The target is a nitroreductase from Selenomonadaceae, possibly a single domain of it.

Target sequence: MNNLLRNVLTRRSIHSFDTRQIKDEELTEILESGKLISTAVKNQPWHFTVIQNKSVLSKINAKNSEAFLAYGHDLFKDRQSEEPFNFLKNAPTLLIISGKNDIKYAQDAANTVFGSMMLAAEKFGIGSCWTHSLKILFDSQEGKEIVDEISLPPLYTPLCAGVFGYKEAISSPGAVCLNDDIVHIIR

Starting minibinder sequence: GDLIRYFRIAVRAAKRAKTREELEVYLDVMETVIEQADEDEYEEMRAELEELEEDPSFQALLEAVFNQ

Structure prediction before any mutation:
Amino acid sequence: MNNLLRNVLTRRSIHSFDTRQIKDEELTEILESGKLISTAVKNQPWHFTVIQNKSVLSKINAKNSEAFLAYGHDLFKDRQSEEPFNFLKNAPTLLIISGKNDIKYAQDAANTVFGSMMLAAEKFGIGSCWTHSLKILFDSQEGKEIVDEISLPPLYTPLCAGVFGYKEAISSPGAVCLNDDIVHIIR
Amino acid sequence: GDLIRYFRIAVRAAKRAKTREELEVYLDVMETVIEQADEDEYEEMRAELEELEEDPSFQALLEAVFNQ
Repeated sequence: MNNLLRNVLTRRSIHSFDTRQIKDEELTEILESGKLISTAVKNQPWHFTVIQNKSVLSKINAKNSEAFLAYGHDLFKDRQSEEPFNFLKNAPTLLIISGKNDIKYAQDAANTVFGSMMLAAEKFGIGSCWTHSLKILFDSQEGKEIVDEISLPPLYTPLCAGVFGYKEAISSPGAVCLNDDIVHIIR
Repeated sequence: GDLIRYFRIAVRAAKRAKTREELEVYLDVMETVIEQADEDEYEEMRAELEELEEDPSFQALLEAVFNQ
């Protein structure tokens, strides 16, 4: 079983976020952790877009749903009521990490920066999830308006995105079983 | 419901992925849909995902994408 499929098959975590916005000082510490990772690269090549406006978040989610459904339009002829799918998991904060197009390994580095922010968030009880699916929006015609509205610096494009919010107390999925067999030490 | 539609679109797209980044997008959609599914929807999606996991051509795709 591939690890990505294993995550989908075996991890039934309900990532539902409290509607309360995270505190400004907590957001600042999360962002600073990402900035620290980038200090090894001269001139810090990343741009962080933080979206906490509910109307903008709703628009992003609706546009991502529209772009996704357009991709698969030929699979279903019968239309049912199409309410937007919740790609953002109702989280109150969306972070987009963008970078210049010409930086080698920019994607891997952006993913590392986001991972640091996820870890920093845990000390405040703030959950986080990657939203890889927003690439659908960023690569689409439907997404051009959104990309223009977030006013990225010249030559910057979105590299990765994720959401942050306080964890819901009611999530009780099947337990994640820790794998003790994934470590081998050669001494 | 609408969730099974999103799930099946994501499965089709995952089978056609050319890069790891493309595959991760559609696996993310599958995971998110499964997290929001009711019990009947979840069992249907889980069964379809297990069939995908056993699909030899999809396993070959995963090897090609993640091994270089």

All structures and binding outcomes here are computed predictions, with no affinity measurements behind them.

## Design 1: Glu24Ala

Q: What does the binder change Glu24Ala do, in helix 2?

A: Predicted binding is essentially unchanged from the start. Both side chains only graze target His132, so shortening the glutamate probably gives up little. The starting sequence remains the best design so far.

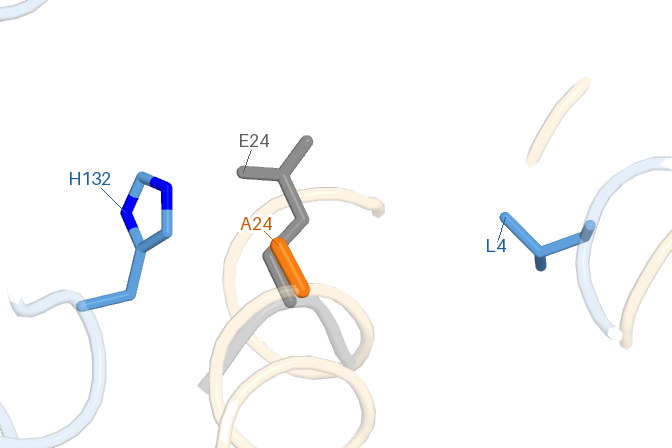
Glu24Ala near target Leu4 and His132, with the old side chain gray, the new one orange and target residues blue. Here and below, any dashes link polar atoms that lie close in one sampled model; the text counts only contacts that most of the models share.

## Design 2: Ala10Ile

Q: How does Ala10Ile fare in binder helix 1?

A: It is predicted to be damaging and is dropped. Alanine lightly touches target Phe68, while the isoleucine design cannot be placed reliably. A branched side chain may crowd this spot, but that is uncertain.

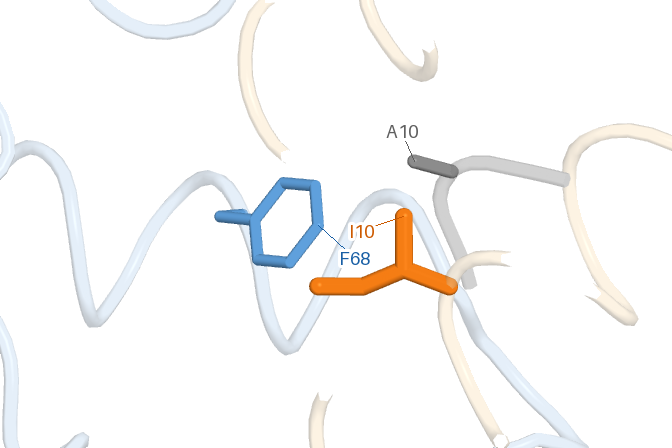
Ala10Ile beside target Phe68.

## Design 3: Arg12Glu

Q: What follows from reversing a charge in binder helix 1 with Arg12Glu?

A: Predicted binding is improved, making this the best design so far. Arginine forms a salt bridge with target Asp74 and rests on Leu75. Glutamate loses the bridge but lies against both Leu75 and Phe76. Binder Tyr6 also gains a hydrogen bond to the backbone of target Glu83, and binder Tyr26 reaches target Ile136, so the benefit may come from better seating overall.

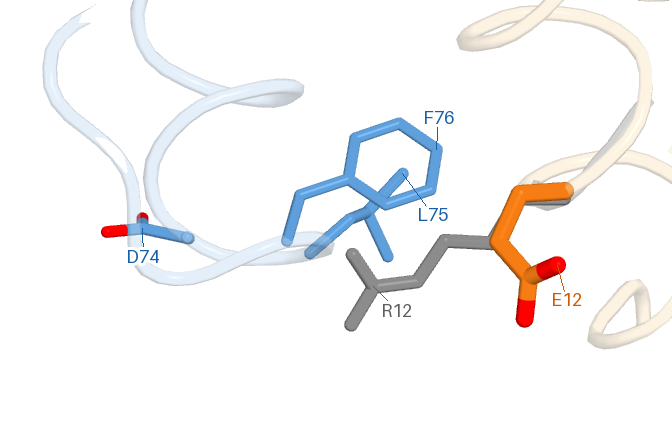
Arg12Glu with target Asp74, Leu75 and Phe76.

## Design 4: Leu49Val

Q: How does binder helix 3 respond to Leu49Val?

A: The change is predicted to be tolerated, but is not kept. Leucine contacts target Val8 and Leu9, whereas valine contacts Leu5 and Leu9. Either hydrophobic side chain seems to suit this nonpolar helix face.

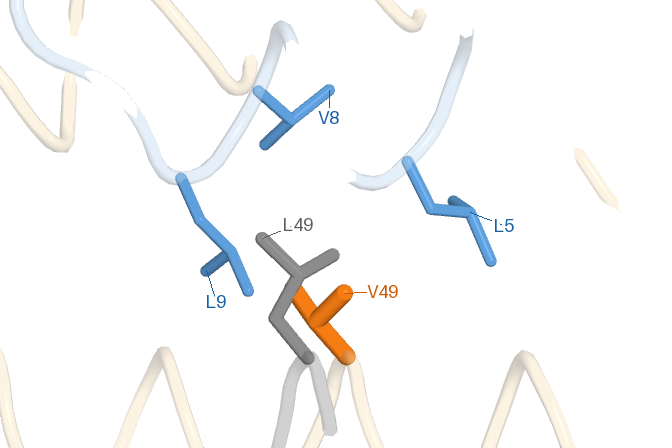
Leu49Val with target Leu5, Val8 and Leu9.

## Design 5: Leu27Met + Leu49Tyr

Q: What happens with Leu27Met + Leu49Tyr, in binder helices 2 and 3?

A: The pair is level with the best design so far in the prediction and is set aside. Position 27 loses target Leu4, and Tyr49 keeps Val8 but loses Leu9. These individual contacts appear dispensable, though the changes could offset each other.

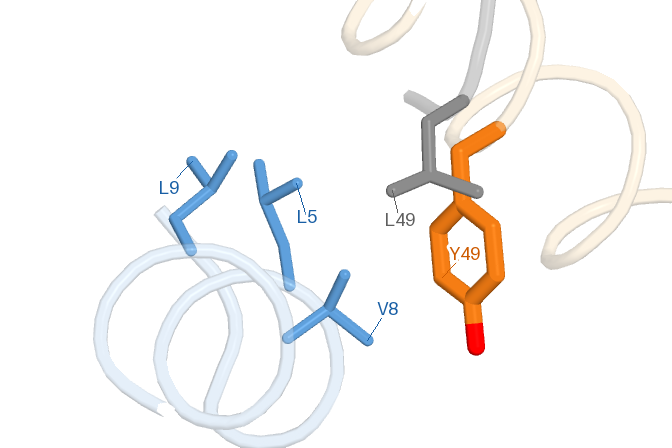
Leu49Tyr with target Leu5, Val8 and Leu9.

## Design 6: Glu12Phe

Q: What is the effect of an aromatic ring in binder helix 1, through Glu12Phe?

A: The design comes out behind in the prediction, so Glu12 stays. Both residues touch target Leu75 and Phe76, leaving no local explanation. Binder Ile9 loses target Leu69 and binder Val29 loses target Phe87, which hints that the ring disturbs packing farther away.

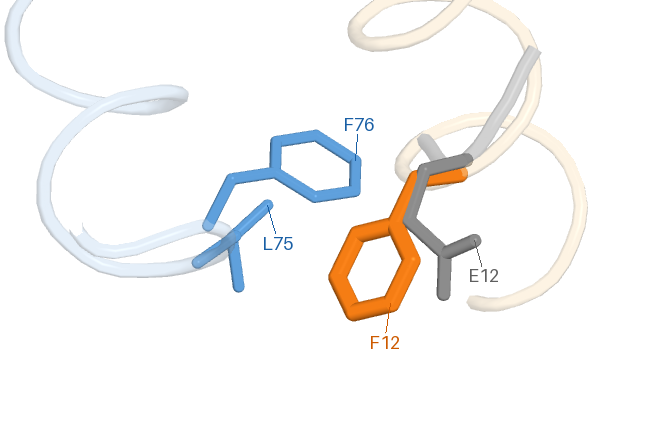
Glu12Phe with target Leu75 and Phe76.

## Design 7: Leu27Met

Q: What does Leu27Met do alone in binder helix 2?

A: It leaves predicted binding about the same and is not adopted. Methionine, similar to leucine in size and hydrophobicity, takes over the contact with target Leu4.

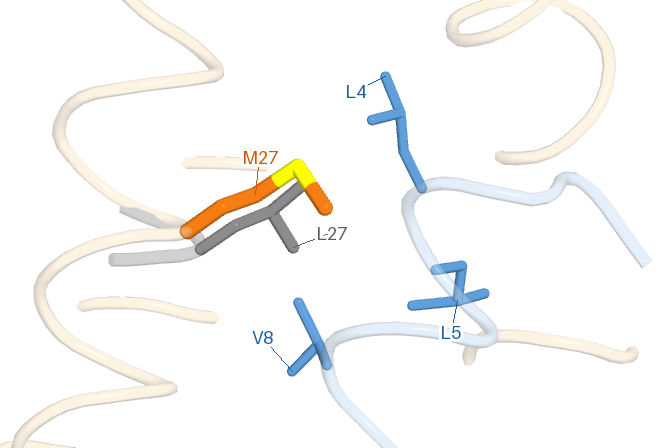
Leu27Met with target Leu4, Leu5 and Val8.

## Design 8: Glu50Asp

Q: How does shortening an acid in binder helix 3, with Glu50Asp, turn out?

A: The prediction shows no real difference, and Glu50 stays. Neither side chain touches the target consistently here, and the charge is preserved.

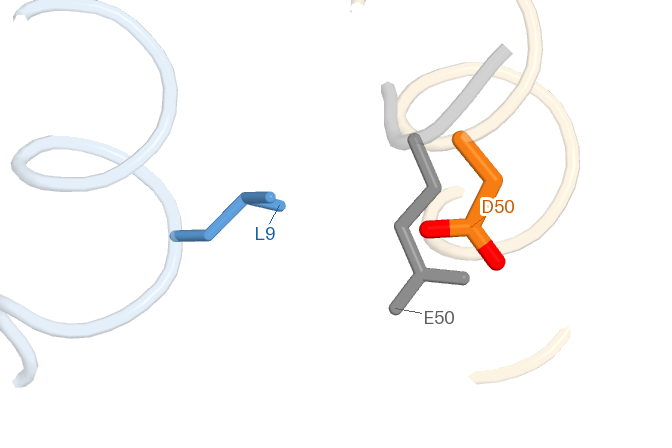
Glu50Asp near target Leu9.

## Design 9: Arg5Asn + Val33Met

Q: What comes of Arg5Asn + Val33Met, in binder helices 1 and 2?

A: Predicted binding is sharply reduced, and both changes are discarded. Arg5 forms a salt bridge with target Asp78 and lies along Gln80 and Glu82, while the short, neutral asparagine touches Phe76 instead. Met33 keeps valine's contact with target Phe85 and adds Phe68. Lost charge pairing or crowding among the aromatic rings could be responsible, and this design cannot separate the two.

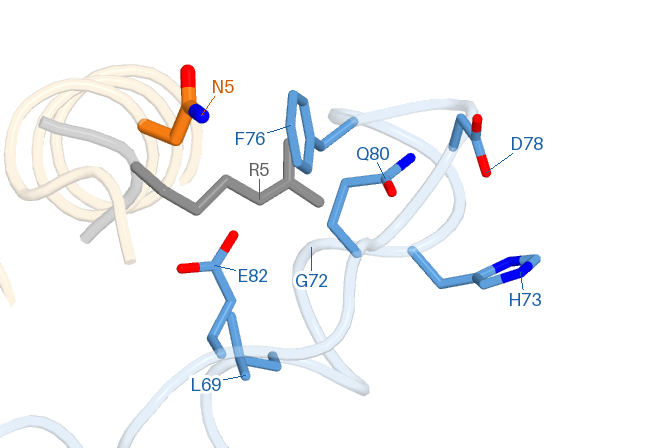
Arg5Asn with target residues including Phe76, Asp78, Gln80 and Glu82.

## Design 10: Ile9Lys + Leu49Phe

Q: Where does Ile9Lys + Leu49Phe, in binder helices 1 and 3, lead?

A: The pair is predicted to destabilize the complex and is not kept. Ile9 nestles against target Phe68, Leu69, Gly72 and Phe76. Lysine instead reaches Leu75, hydrogen bonding to its backbone, and pairs with Asp78. Phe49 retains target Val8 and Leu9 and adds Leu5. The binder shifts, taking its Tyr6 off target Phe68 and Leu69. A charge in a hydrophobic site is a plausible cause, although neither change is tested alone.

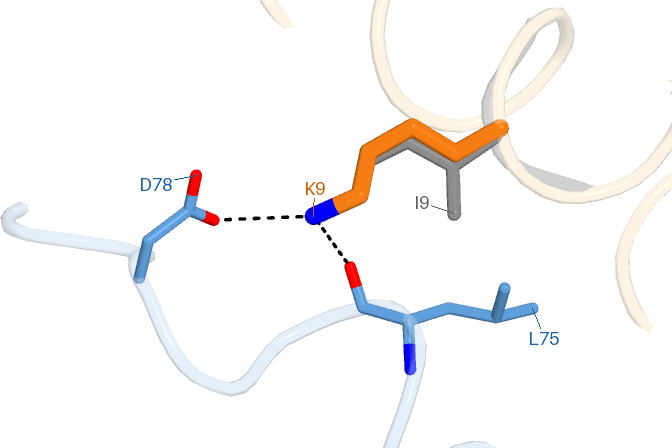
Ile9Lys with target Leu75 and Asp78, the old binder laid onto the new pose.

## Design 11: Phe66Tyr

Q: What does a hydroxyl add in binder helix 4, with Phe66Tyr?

A: Predicted binding is about unchanged, so Phe66 stays. Both rings rest on target Leu4, and the hydroxyl finds no partner on the target.

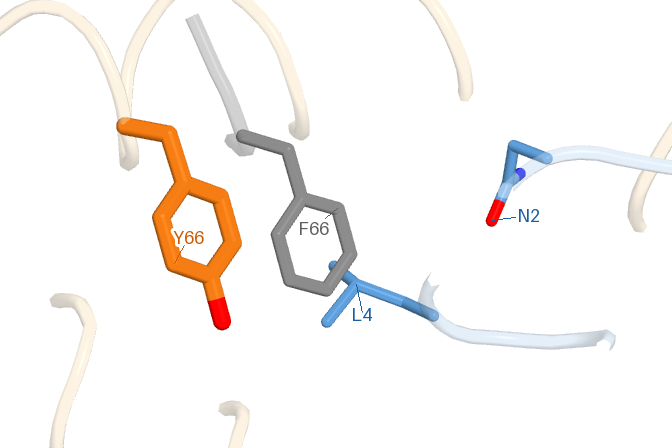
Phe66Tyr with target Asn2 and Leu4.

## Design 12: Tyr6Phe

Q: What about removing a hydroxyl in binder helix 1, with Tyr6Phe?

A: This scores below the best design so far and is dropped. Tyr6 packs among target Phe68, Leu69, Glu82, Phe85 and Phe87, with hydrogen bonds to the backbone of Glu83 and Phe85. Phenylalanine keeps only the packing on Phe68, Leu69 and Phe85. The hydroxyl probably secures the ring against this target loop.

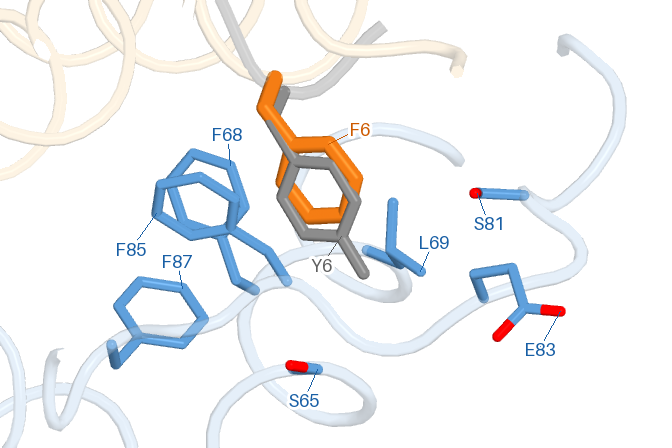
Tyr6Phe with target residues including Phe68, Leu69, Glu83, Phe85 and Phe87.

## Design 13: Gly1Pro

Q: How does Gly1Pro play out at the binder's N-terminus?

A: It is predicted to be advantageous and becomes the best design so far, alongside Glu12. Glycine has no lasting target contact, whereas proline leans on target Glu83. Its rigid ring may also steady the start of helix 1.

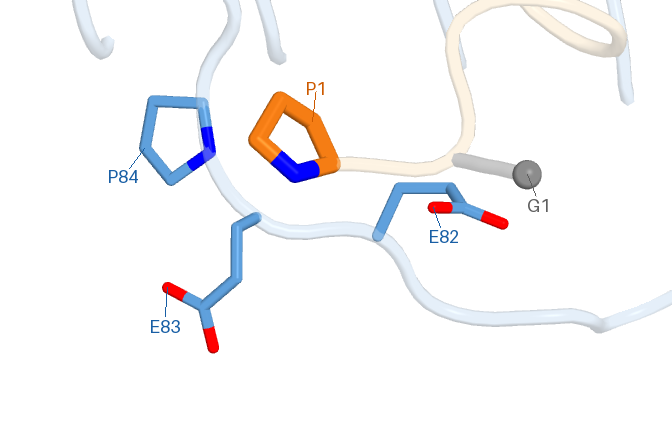
Gly1Pro with target Glu82, Glu83 and Pro84, the old binder laid onto the new pose.

## Design 14: Ala14Leu + Leu27Met

Q: What results from Ala14Leu + Leu27Met, in binder helices 1 and 2?

A: The pair comes out ahead in the prediction, and both changes join the best design so far. Position 14 makes no consistent target contact before or after. Position 27 keeps target Leu4 and trades Val8 for Leu5. Binder Asp28 gains a hydrogen bond to target Ser133, and the backbone of binder Ile34 gains one to target Arg12. Leu27Met alone makes no difference on an earlier background, so Leu14 may help through the binder's own fold, but its share is not isolated.

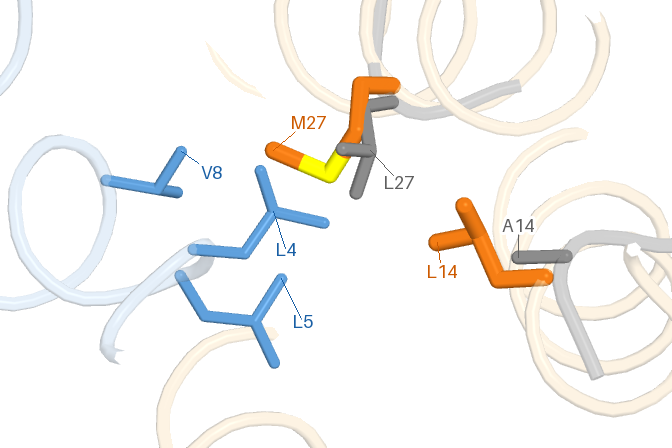
Leu27Met and Ala14Leu, with target Leu4, Leu5 and Val8.

## Design 15: Asp28Val

Q: How does Asp28Val affect binder helix 2?

A: Predicted binding is greatly reduced, so Asp28 stays. Aspartate packs against target His132 and Ser133, hydrogen bonding to the backbone of both and to the serine side chain. Valine merely touches His132. It cannot form these bonds, and probably leaves the target's polar groups without a partner.

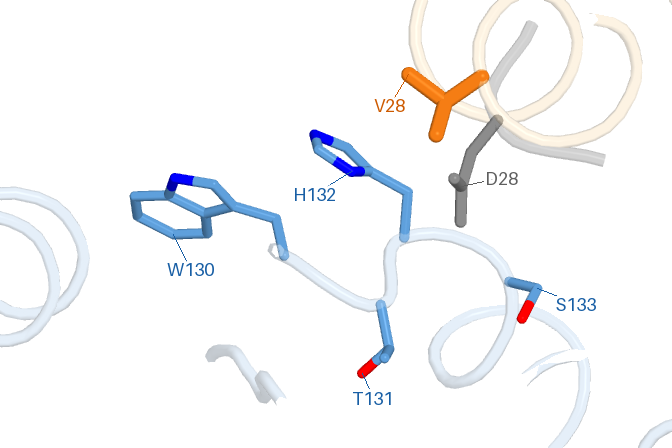
Asp28Val with target Trp130, Thr131, His132 and Ser133.

## Design 16: Glu35Lys + Tyr42His

Q: What is the result of Glu35Lys + Tyr42His, in binder helices 2 and 3?

A: The pair is predicted to be tolerated, without a gain, and is not adopted. Glu35 lies along target Ser13 to His15, hydrogen bonds to His15 and pairs with Lys89. Lysine still touches His15 but bonds to the backbone of Val8 and Arg11. Position 42 moves from target Arg12 to Leu5 and Leu9. The new contacts may compensate for the lost ones.

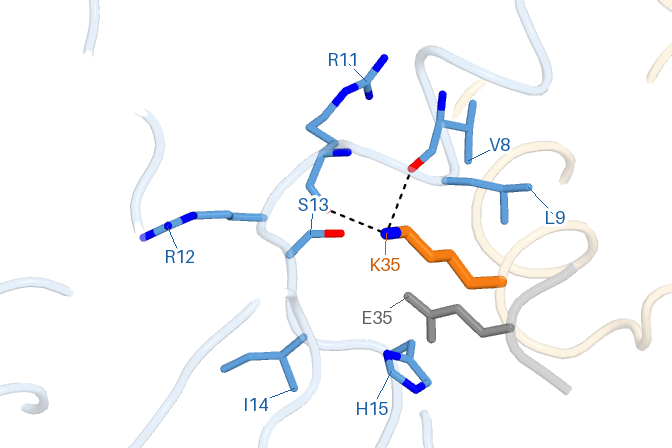
Glu35Lys with target residues including Val8, Arg11 and His15.

## The overall best design

Design 14 carries Gly1Pro + Arg12Glu + Ala14Leu + Leu27Met and comes out far ahead of the start in the prediction, with a confidently modelled interface.

Final sequence: PDLIRYFRIAVEALKRAKTREELEVYMDVMETVIEQADEDEYEEMRAELEELEEDPSFQALLEAVFNQ

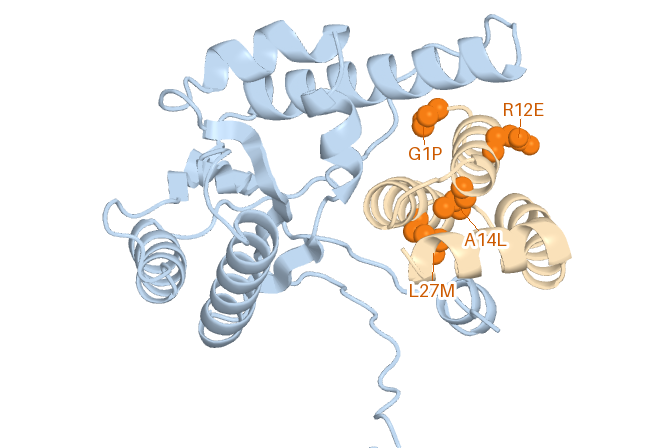
The final complex, with the target pale blue, the binder pale orange and the side chains that differ from the start as orange spheres.

## What the target wants

The predictions favor hydrophobic packing anchored by hydrogen bonds to the target's backbone. Binder Asp28 supplies a short polar group for target His132 and Ser133. Binder Tyr6 offers a ring to target Phe68, Leu69, Phe85 and Phe87, and a hydroxyl to the adjoining loop. Nonpolar Ile9 and Val33 and positive Arg5 also look worth keeping, though that evidence comes from paired changes.

Proline is favored at binder position 1, glutamate over arginine or phenylalanine at 12, and Leu14 together with Met27. The target's N-terminal helix seems more forgiving, accepting varied hydrophobic or aromatic residues at binder positions 27, 49 and 66.

The predictions argue against valine at binder position 28, losing the hydroxyl at 6 and adding branched bulk at 10. They also suggest judging the whole interface, since a design can gain a salt bridge and fall behind, or lose one and move ahead.